# Editing a minibinder against a Lactobacillus immunity protein

The target was a bacteriocin immunity protein from Lactobacillus, or possibly one domain of it. Proteins of this kind protect bacteria from their own antimicrobial peptides. The site considered here spanned two helical stretches and the loop between them, and the binder was a helical miniprotein of 70 residues.

Target sequence: MNQRIKSILLSMQTQPDNTGDPEAMTIIDHALIEIEQDIDLNKVVFKLNQEIDNYSLTHDFKLPSTLTKLKIMLDENPNKCTEAGLTGSV

Starting binder sequence: SKIEIFKNLLRYLENFYEYSGDEKLKELVEELEEMLKKGAGPEVIIEILRKIAKDIPMVRDLIEKVIAAL

Predicted complex (target, then binder):
Amino acid sequence: MNQRIKSILLSMQTQPDNTGDPEAMTIIDHALIEIEQDIDLNKVVFKLNQEIDNYSLTHDFKLPSTLTKLKIMLDENPNKCTEAGLTGSV
Amino acid sequence: SKIEIFKNLLRYLENFYEYSGDEKLKELVEELEEMLKKGAGPEVIIEILRKIAKDIPMVRDLIEKVIAAL
């Protein structure tokens, strides 16, 4: 289920660090749009990881903490957590 | 410079370890930090980065892109 990732992405949109960073907000928006369009979660995660990596490469590896946490969460539980309805989501 | 790139990448990987708690990453990051403190040459640093890319799939593509750009 996409709800855990969607909930995390929505919470990231409201954080002050993100409201001042339009590029980071665009990355979050792209993923939310794809989830709302019911795109396969593996494809959403793959593209999201690519966009985060591109952000890192263009910003001297100064990745905001919100994008760092997102990338770690995507790696920990790519398919199993979203399918199993992982408890403890924020 | 290559040294500045390596220091920035070290900082990134330290943050990544701090949030993920991955013990394989911790060991490799500590090795990377030690070699940078000793002033090890770029070839030694790149070898450690290749170990990280091999063992930690999450950061593999990023590290390989960095190495290719050097």

Every structure and outcome below was computed rather than measured, with each edit judged by how its predicted interface was rated. A script made each mutant from the best design so far, called the template, and only a mutant that ranked higher replaced it.

## Along the binder's first helix

The first mutant, F16S+Y19K, ranked lower than the starting design. It exchanged two aromatic side chains on helix 1 for a small polar serine and a charged lysine. Neither design could be placed on the target with confidence, so there were no reliable contacts to compare. Losing hydrophobic surface may have hurt, but the effects of the two edits could not be separated, and both were dropped.

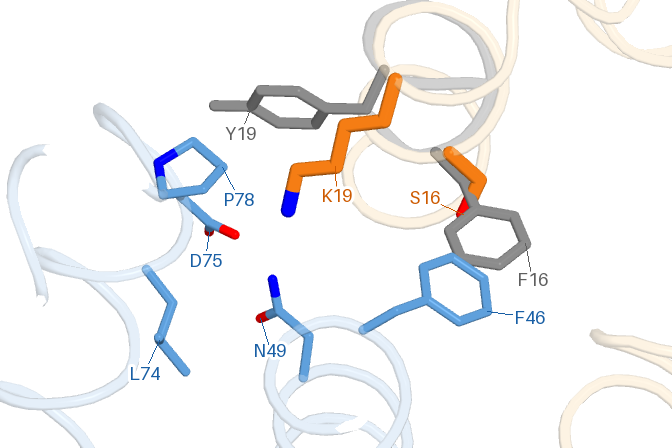
F16S+Y19K, with the old binder laid onto the new pose, showing old side chains in gray, new ones in orange and target residues F46, N49, L74, D75 and P78 in blue. Only one of the repeated predictions is pictured each time, with dashes for its possible hydrogen bonds; a bond that most other predictions lack is treated as absent in the text.

Y19W, made alone, also ranked below the starting design. Tryptophan kept the position aromatic while enlarging the ring system and removing the hydroxyl. The binder's placement remained uncertain, so contacts could not explain the result, and the template kept Y19.

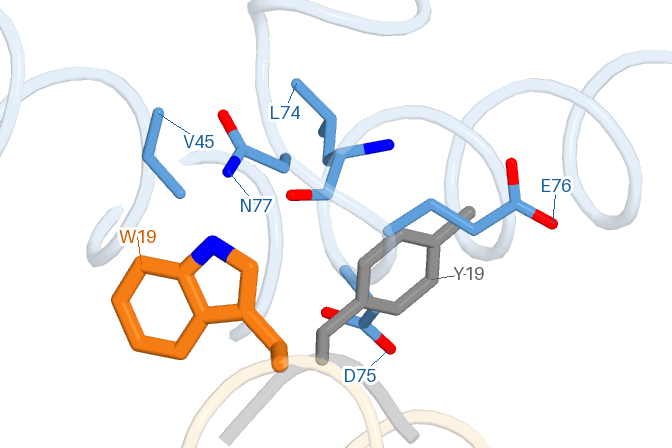
Y19W, with the old binder laid onto the new pose, near target residues V45, L74, D75, E76 and N77.

With N8K, the binder was predicted to bind more tightly. It also settled into a well-defined position, with the new lysine lying against D60 and F61 in the target's loop and forming a salt bridge with D60. Lysine plausibly suited this spot because its hydrocarbon stem can rest on an aromatic ring while its positive tip reaches a carboxylate, whereas asparagine is short and neutral. This mutant became the template.

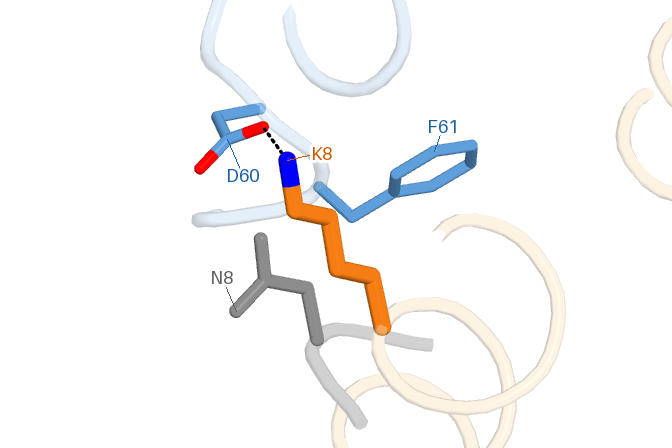
N8K beside target residues D60 and F61.

## Helix 4 and the surface around target L57

L62F+K65R, a pair of edits on helix 4, ranked higher than that template. The binder's L62 had touched target D53, L57 and F61, and phenylalanine kept those neighbours while also reaching S56. At binder position 65, the lysine had rested against target L57, whereas the arginine made a hydrogen bond to target N54.

Elsewhere, binder Y12 lost its hydrogen bond to target S56, and binder D61 no longer sat close to the similarly charged target D53. Broader packing, the new hydrogen bond and reduced repulsion could all have contributed, so neither edit could take the credit alone. Both were carried forward.

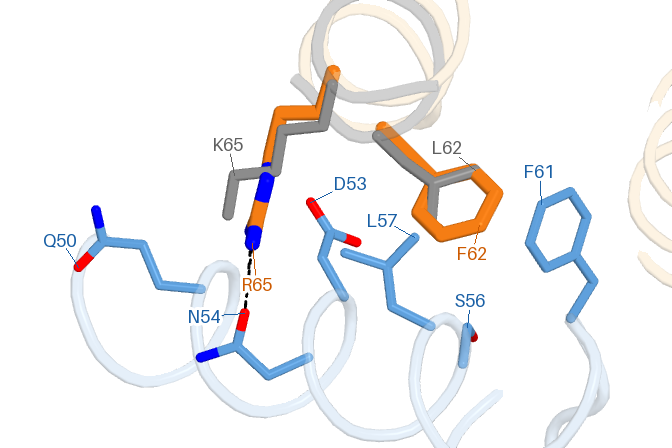
L62F+K65R with target residues Q50, D53, N54, S56, L57 and F61.

P57A+F62R was predicted to bind far more weakly. In the template, binder P57 only grazed target D75, while F62 lay against target D53, S56, L57 and F61. The mutant had no dependable placement at all. Putting a charged, flexible arginine where a ring had met leucine and phenylalanine seemed the likelier cause, though the alanine could have played a part. Neither edit was kept.

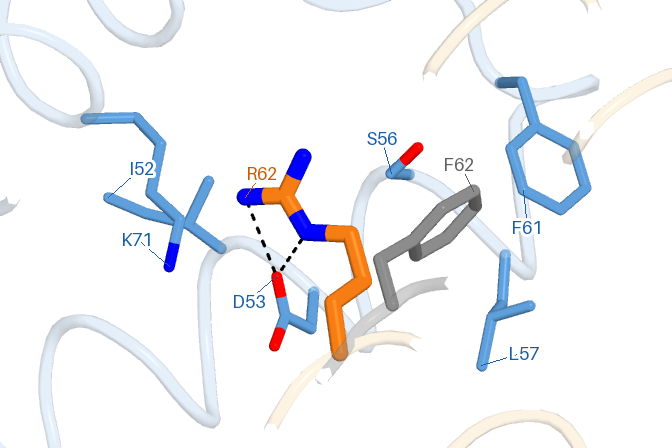
F62R among target residues I52, D53, S56, L57, F61 and K71.

The single edit F62Y ranked far lower too, and was discarded. Tyrosine differs from phenylalanine only by a hydroxyl, yet the prediction no longer settled on how the two proteins met. One reading is that the patch formed by target D53, S56, L57 and F61 left no room at the tip of the ring, or would have buried the hydroxyl without a suitable partner. A substitution that looks conservative in a sequence can be a large change at an interface.

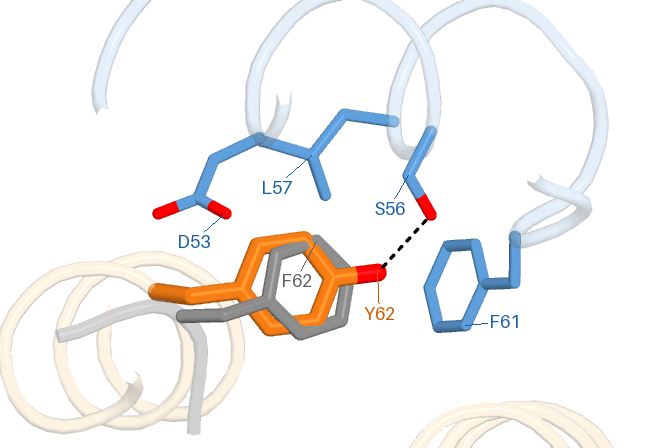
F62Y with target residues D53, S56, L57 and F61.

## The target helix from T68 to D75

F16T lowered the design's rank. The binder's F16 had spread across target L63, T68, K71 and I72, while threonine managed only a glancing contact with I72. The shorter side chain probably could not fill the space between those leucine, isoleucine and partly hydrophobic neighbours. A salt bridge appeared between binder R11 and target D60, but it evidently did not make up the loss, and F16 stayed.

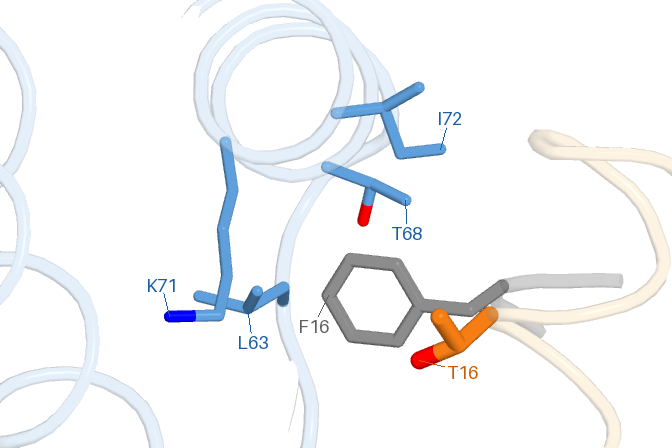
F16T facing target residues L63, T68, K71 and I72.

Tighter binding was predicted for P57S. Where the binder's proline had just brushed target D75, serine formed a hydrogen bond to it. Proline has no hydrogen to donate, whereas serine offers both a hydroxyl and a backbone NH, which makes it a natural partner for aspartate. That gain may have outweighed a loss next door, where binder M58 came away from target I72. S57 joined the template.

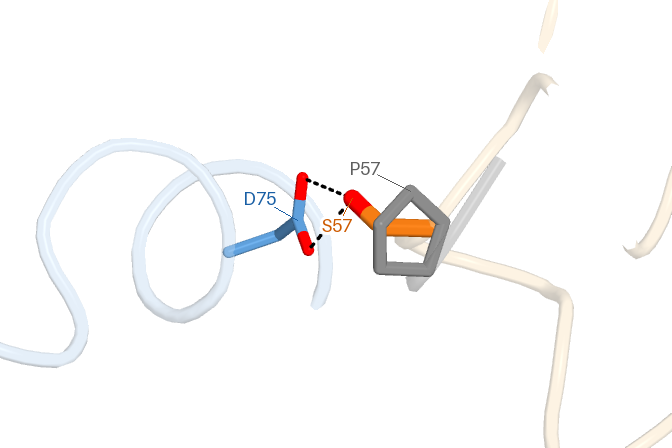
P57S next to target residue D75.

## Around the loop at target D60 and F61

K8R left the ranking about where it was. Like the lysine, arginine lay against target D60 and F61 and formed a salt bridge with D60. The matching contacts suggested that this position called for a long, positively charged side chain, and that either would serve. The template retained K8.

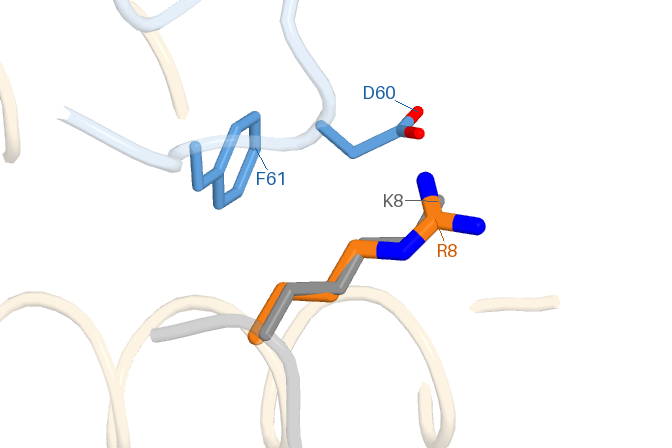
K8R beside target residues D60 and F61.

The F62H mutant was predicted to bind more weakly. Histidine kept the contacts with target D53, S56, L57 and F61 and added a hydrogen bond to S56, while binder Y12 lost its packing against target S56 and picked up target L63. The smaller, more polar ring was presumably a poorer match for the hydrophobic part of the patch, and its new bond may not have repaid the cost of shedding water. F62 remained, having now outranked both a longer ring and a smaller one, each more polar than itself.

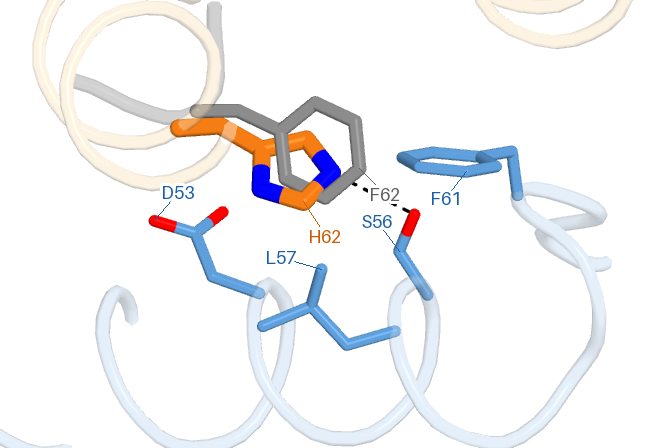
F62H with target residues D53, S56, L57 and F61.

K8H+Y12T ranked far below the template. Before the edits, binder K8 had paired with target D60 and touched F61, and binder Y12 had rested on target S56 and F61. Afterwards the binder could not be positioned reliably. Histidine is shorter than lysine and mostly uncharged at neutral pH, and threonine lacks tyrosine's reach, so the pair may have removed both charge pairing and packing at the loop. How much each edit mattered was unknown, and both were set aside.

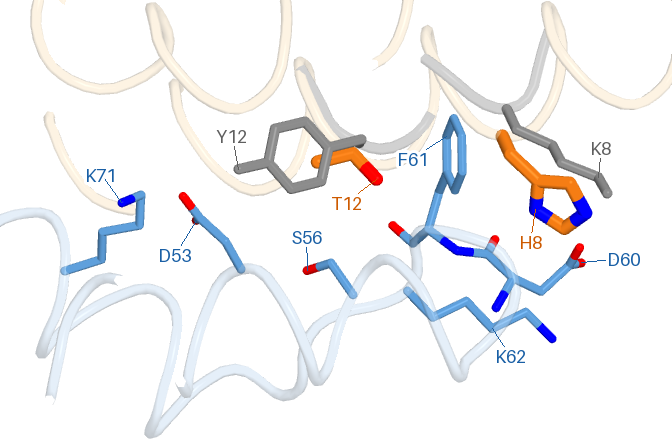
K8H+Y12T, laid onto the earlier design's pose, with target residues D53, S56, D60, F61, K62 and K71.

## Facing target I72 and D75

E30D+M58Y moved the design higher in the ranking. Binder position 30, on helix 2, had no consistent contact with the target as either glutamate or aspartate. Binder M58 had touched target D75 and shared a backbone hydrogen bond with it. Tyrosine lost that bond but lay against both D75 and I72 of the target.

A broad ring covering the isoleucine was a plausible source of the gain, and it restored a contact that had disappeared with P57S. Still, M58Y was never tried alone, so an indirect effect of E30D could not be excluded. Both edits entered the template.

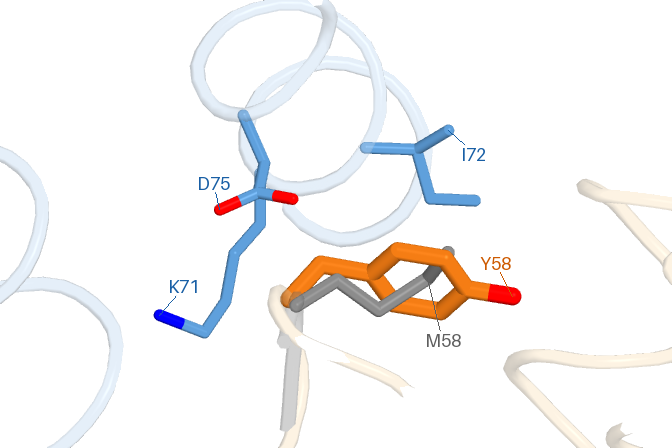
M58Y with target residues K71, I72 and D75.

For F16D+S57D, predicted binding was far weaker. The template had F16 against target L63, T68, K71 and I72, and S57 hydrogen-bonded to target D75, but the mutant yielded no trustworthy arrangement. In the old orientation, one aspartate would have put a charge on a largely hydrophobic surface, and the other would have faced a carboxylate of the same sign. Either or both could have caused the drop, and the template was unchanged.

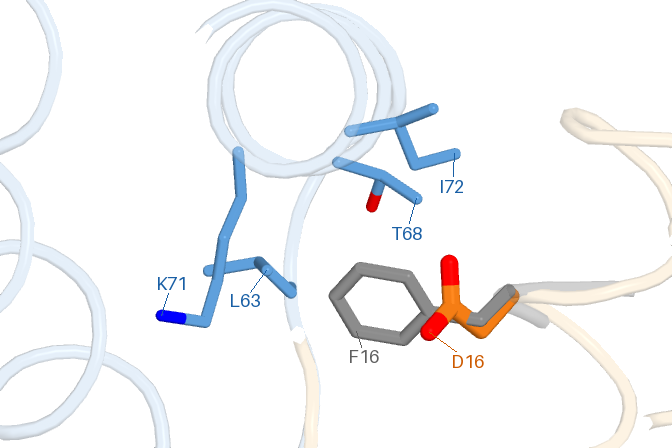
F16D, laid onto the earlier design's pose, with target residues L63, T68, K71 and I72.

## The two ends of helix 1

I3L+Y19E ranked about level with the template. Neither isoleucine nor leucine at binder position 3 made lasting contact with the target. Binder Y19 had lain along target S65, T68 and K69, and glutamate kept those contacts while adding a hydrogen bond to S65. The extra bond brought no evident net gain, and the pair was not adopted.

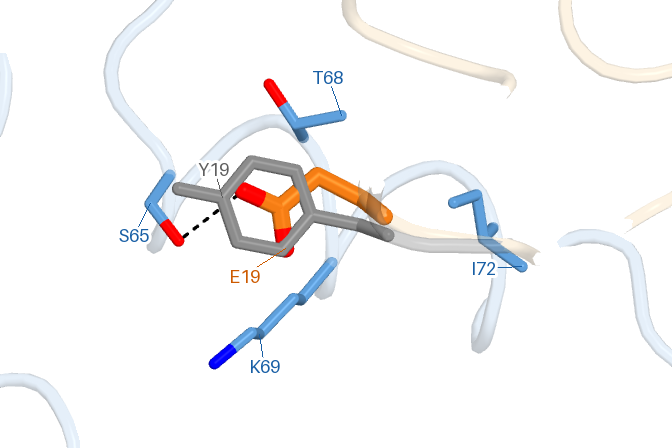
Y19E, from the I3L+Y19E mutant, with target residues S65, T68, K69 and I72.

Y19E on its own likewise made little difference to the rank. The glutamate again touched target S65, T68 and K69 and hydrogen-bonded to S65, making it unlikely that I3L had masked a benefit. On this fairly polar surface, the new bond may simply have balanced the loss of the ring. Y19 stayed, and the earlier result with tryptophan, though from a different template, cautioned against assuming that any residue would do.

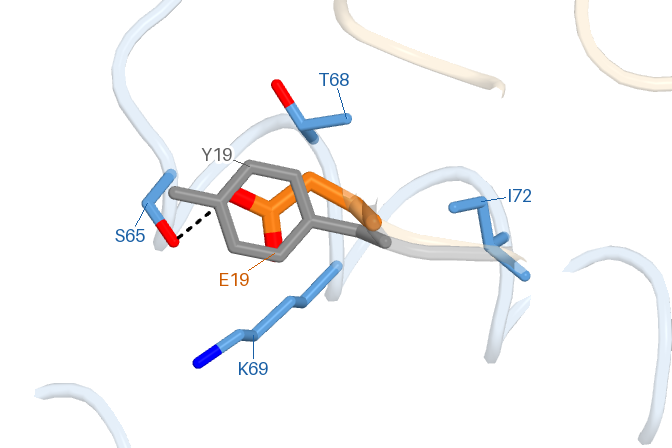
Y19E alone, with target residues S65, T68, K69 and I72.

I5T was predicted to bind about as tightly as the template and was not carried forward. Isoleucine and threonine both touched target F61. Both branch close to the backbone, and threonine's methyl group may have supplied all the nonpolar surface that this contact needed.

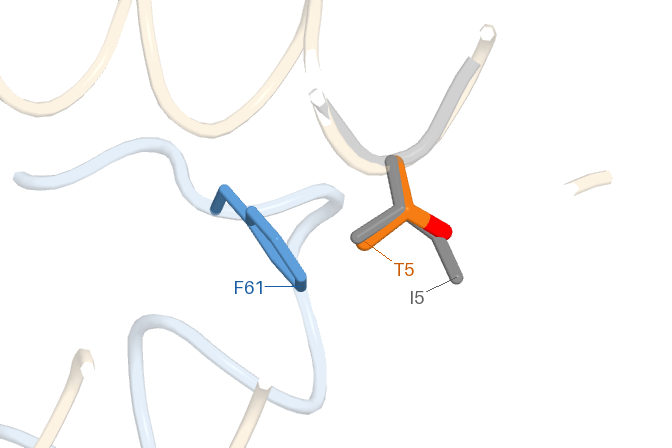
I5T beside target residue F61.

## The whole interface

The best design was the template that emerged from E30D+M58Y. It carried N8K+E30D+P57S+M58Y+L62F+K65R, ranked far higher than the starting design and had a confidently predicted interface built from helices 1 and 4.

Final binder sequence: SKIEIFKKLLRYLENFYEYSGDEKLKELVDELEEMLKKGAGPEVIIEILRKIAKDISYVRDFIERVIAAL

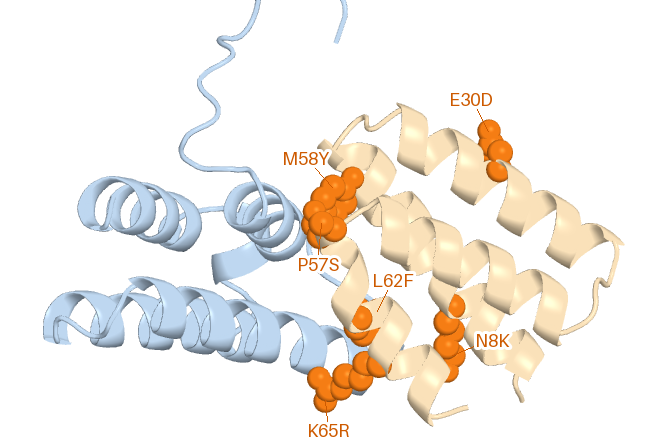
The final complex, with the target in pale blue, the binder in pale orange and the side chains that differ from the start as orange spheres.

Around the target's loop, the predictions favored a binder that surrounded F61 and paired a positive charge with D60. Binder I5, K8, L9, Y12, F62 and V66 all met the F61 ring. Position 8 did best with a long basic side chain, either lysine or arginine, and position 62 with phenylalanine, while position 5 accepted threonine as well as isoleucine. Nearby, binder R65 hydrogen-bonded to target N54, though its own contribution was never isolated.

Along the target's following helix, the predictions favored a large hydrophobic side chain at binder position 16 and a small hydrogen-bond donor at 57, facing target D75. The best design also set Y58 and S20 against target I72, and its N15, never edited, hydrogen-bonded to target T68 and the backbone of L63. Binder position 19 did about equally well with tyrosine or glutamate.

The changes to avoid, by these predictions, were polar rings at binder position 62 and a small polar residue at 16, even when a new hydrogen bond or salt bridge appeared in return. Tryptophan at 19 was disfavored in the starting design. Paired edits also warned, less directly, against arginine at 62, aspartate at 16 or 57, and giving up the charge at 8 together with the ring at 12.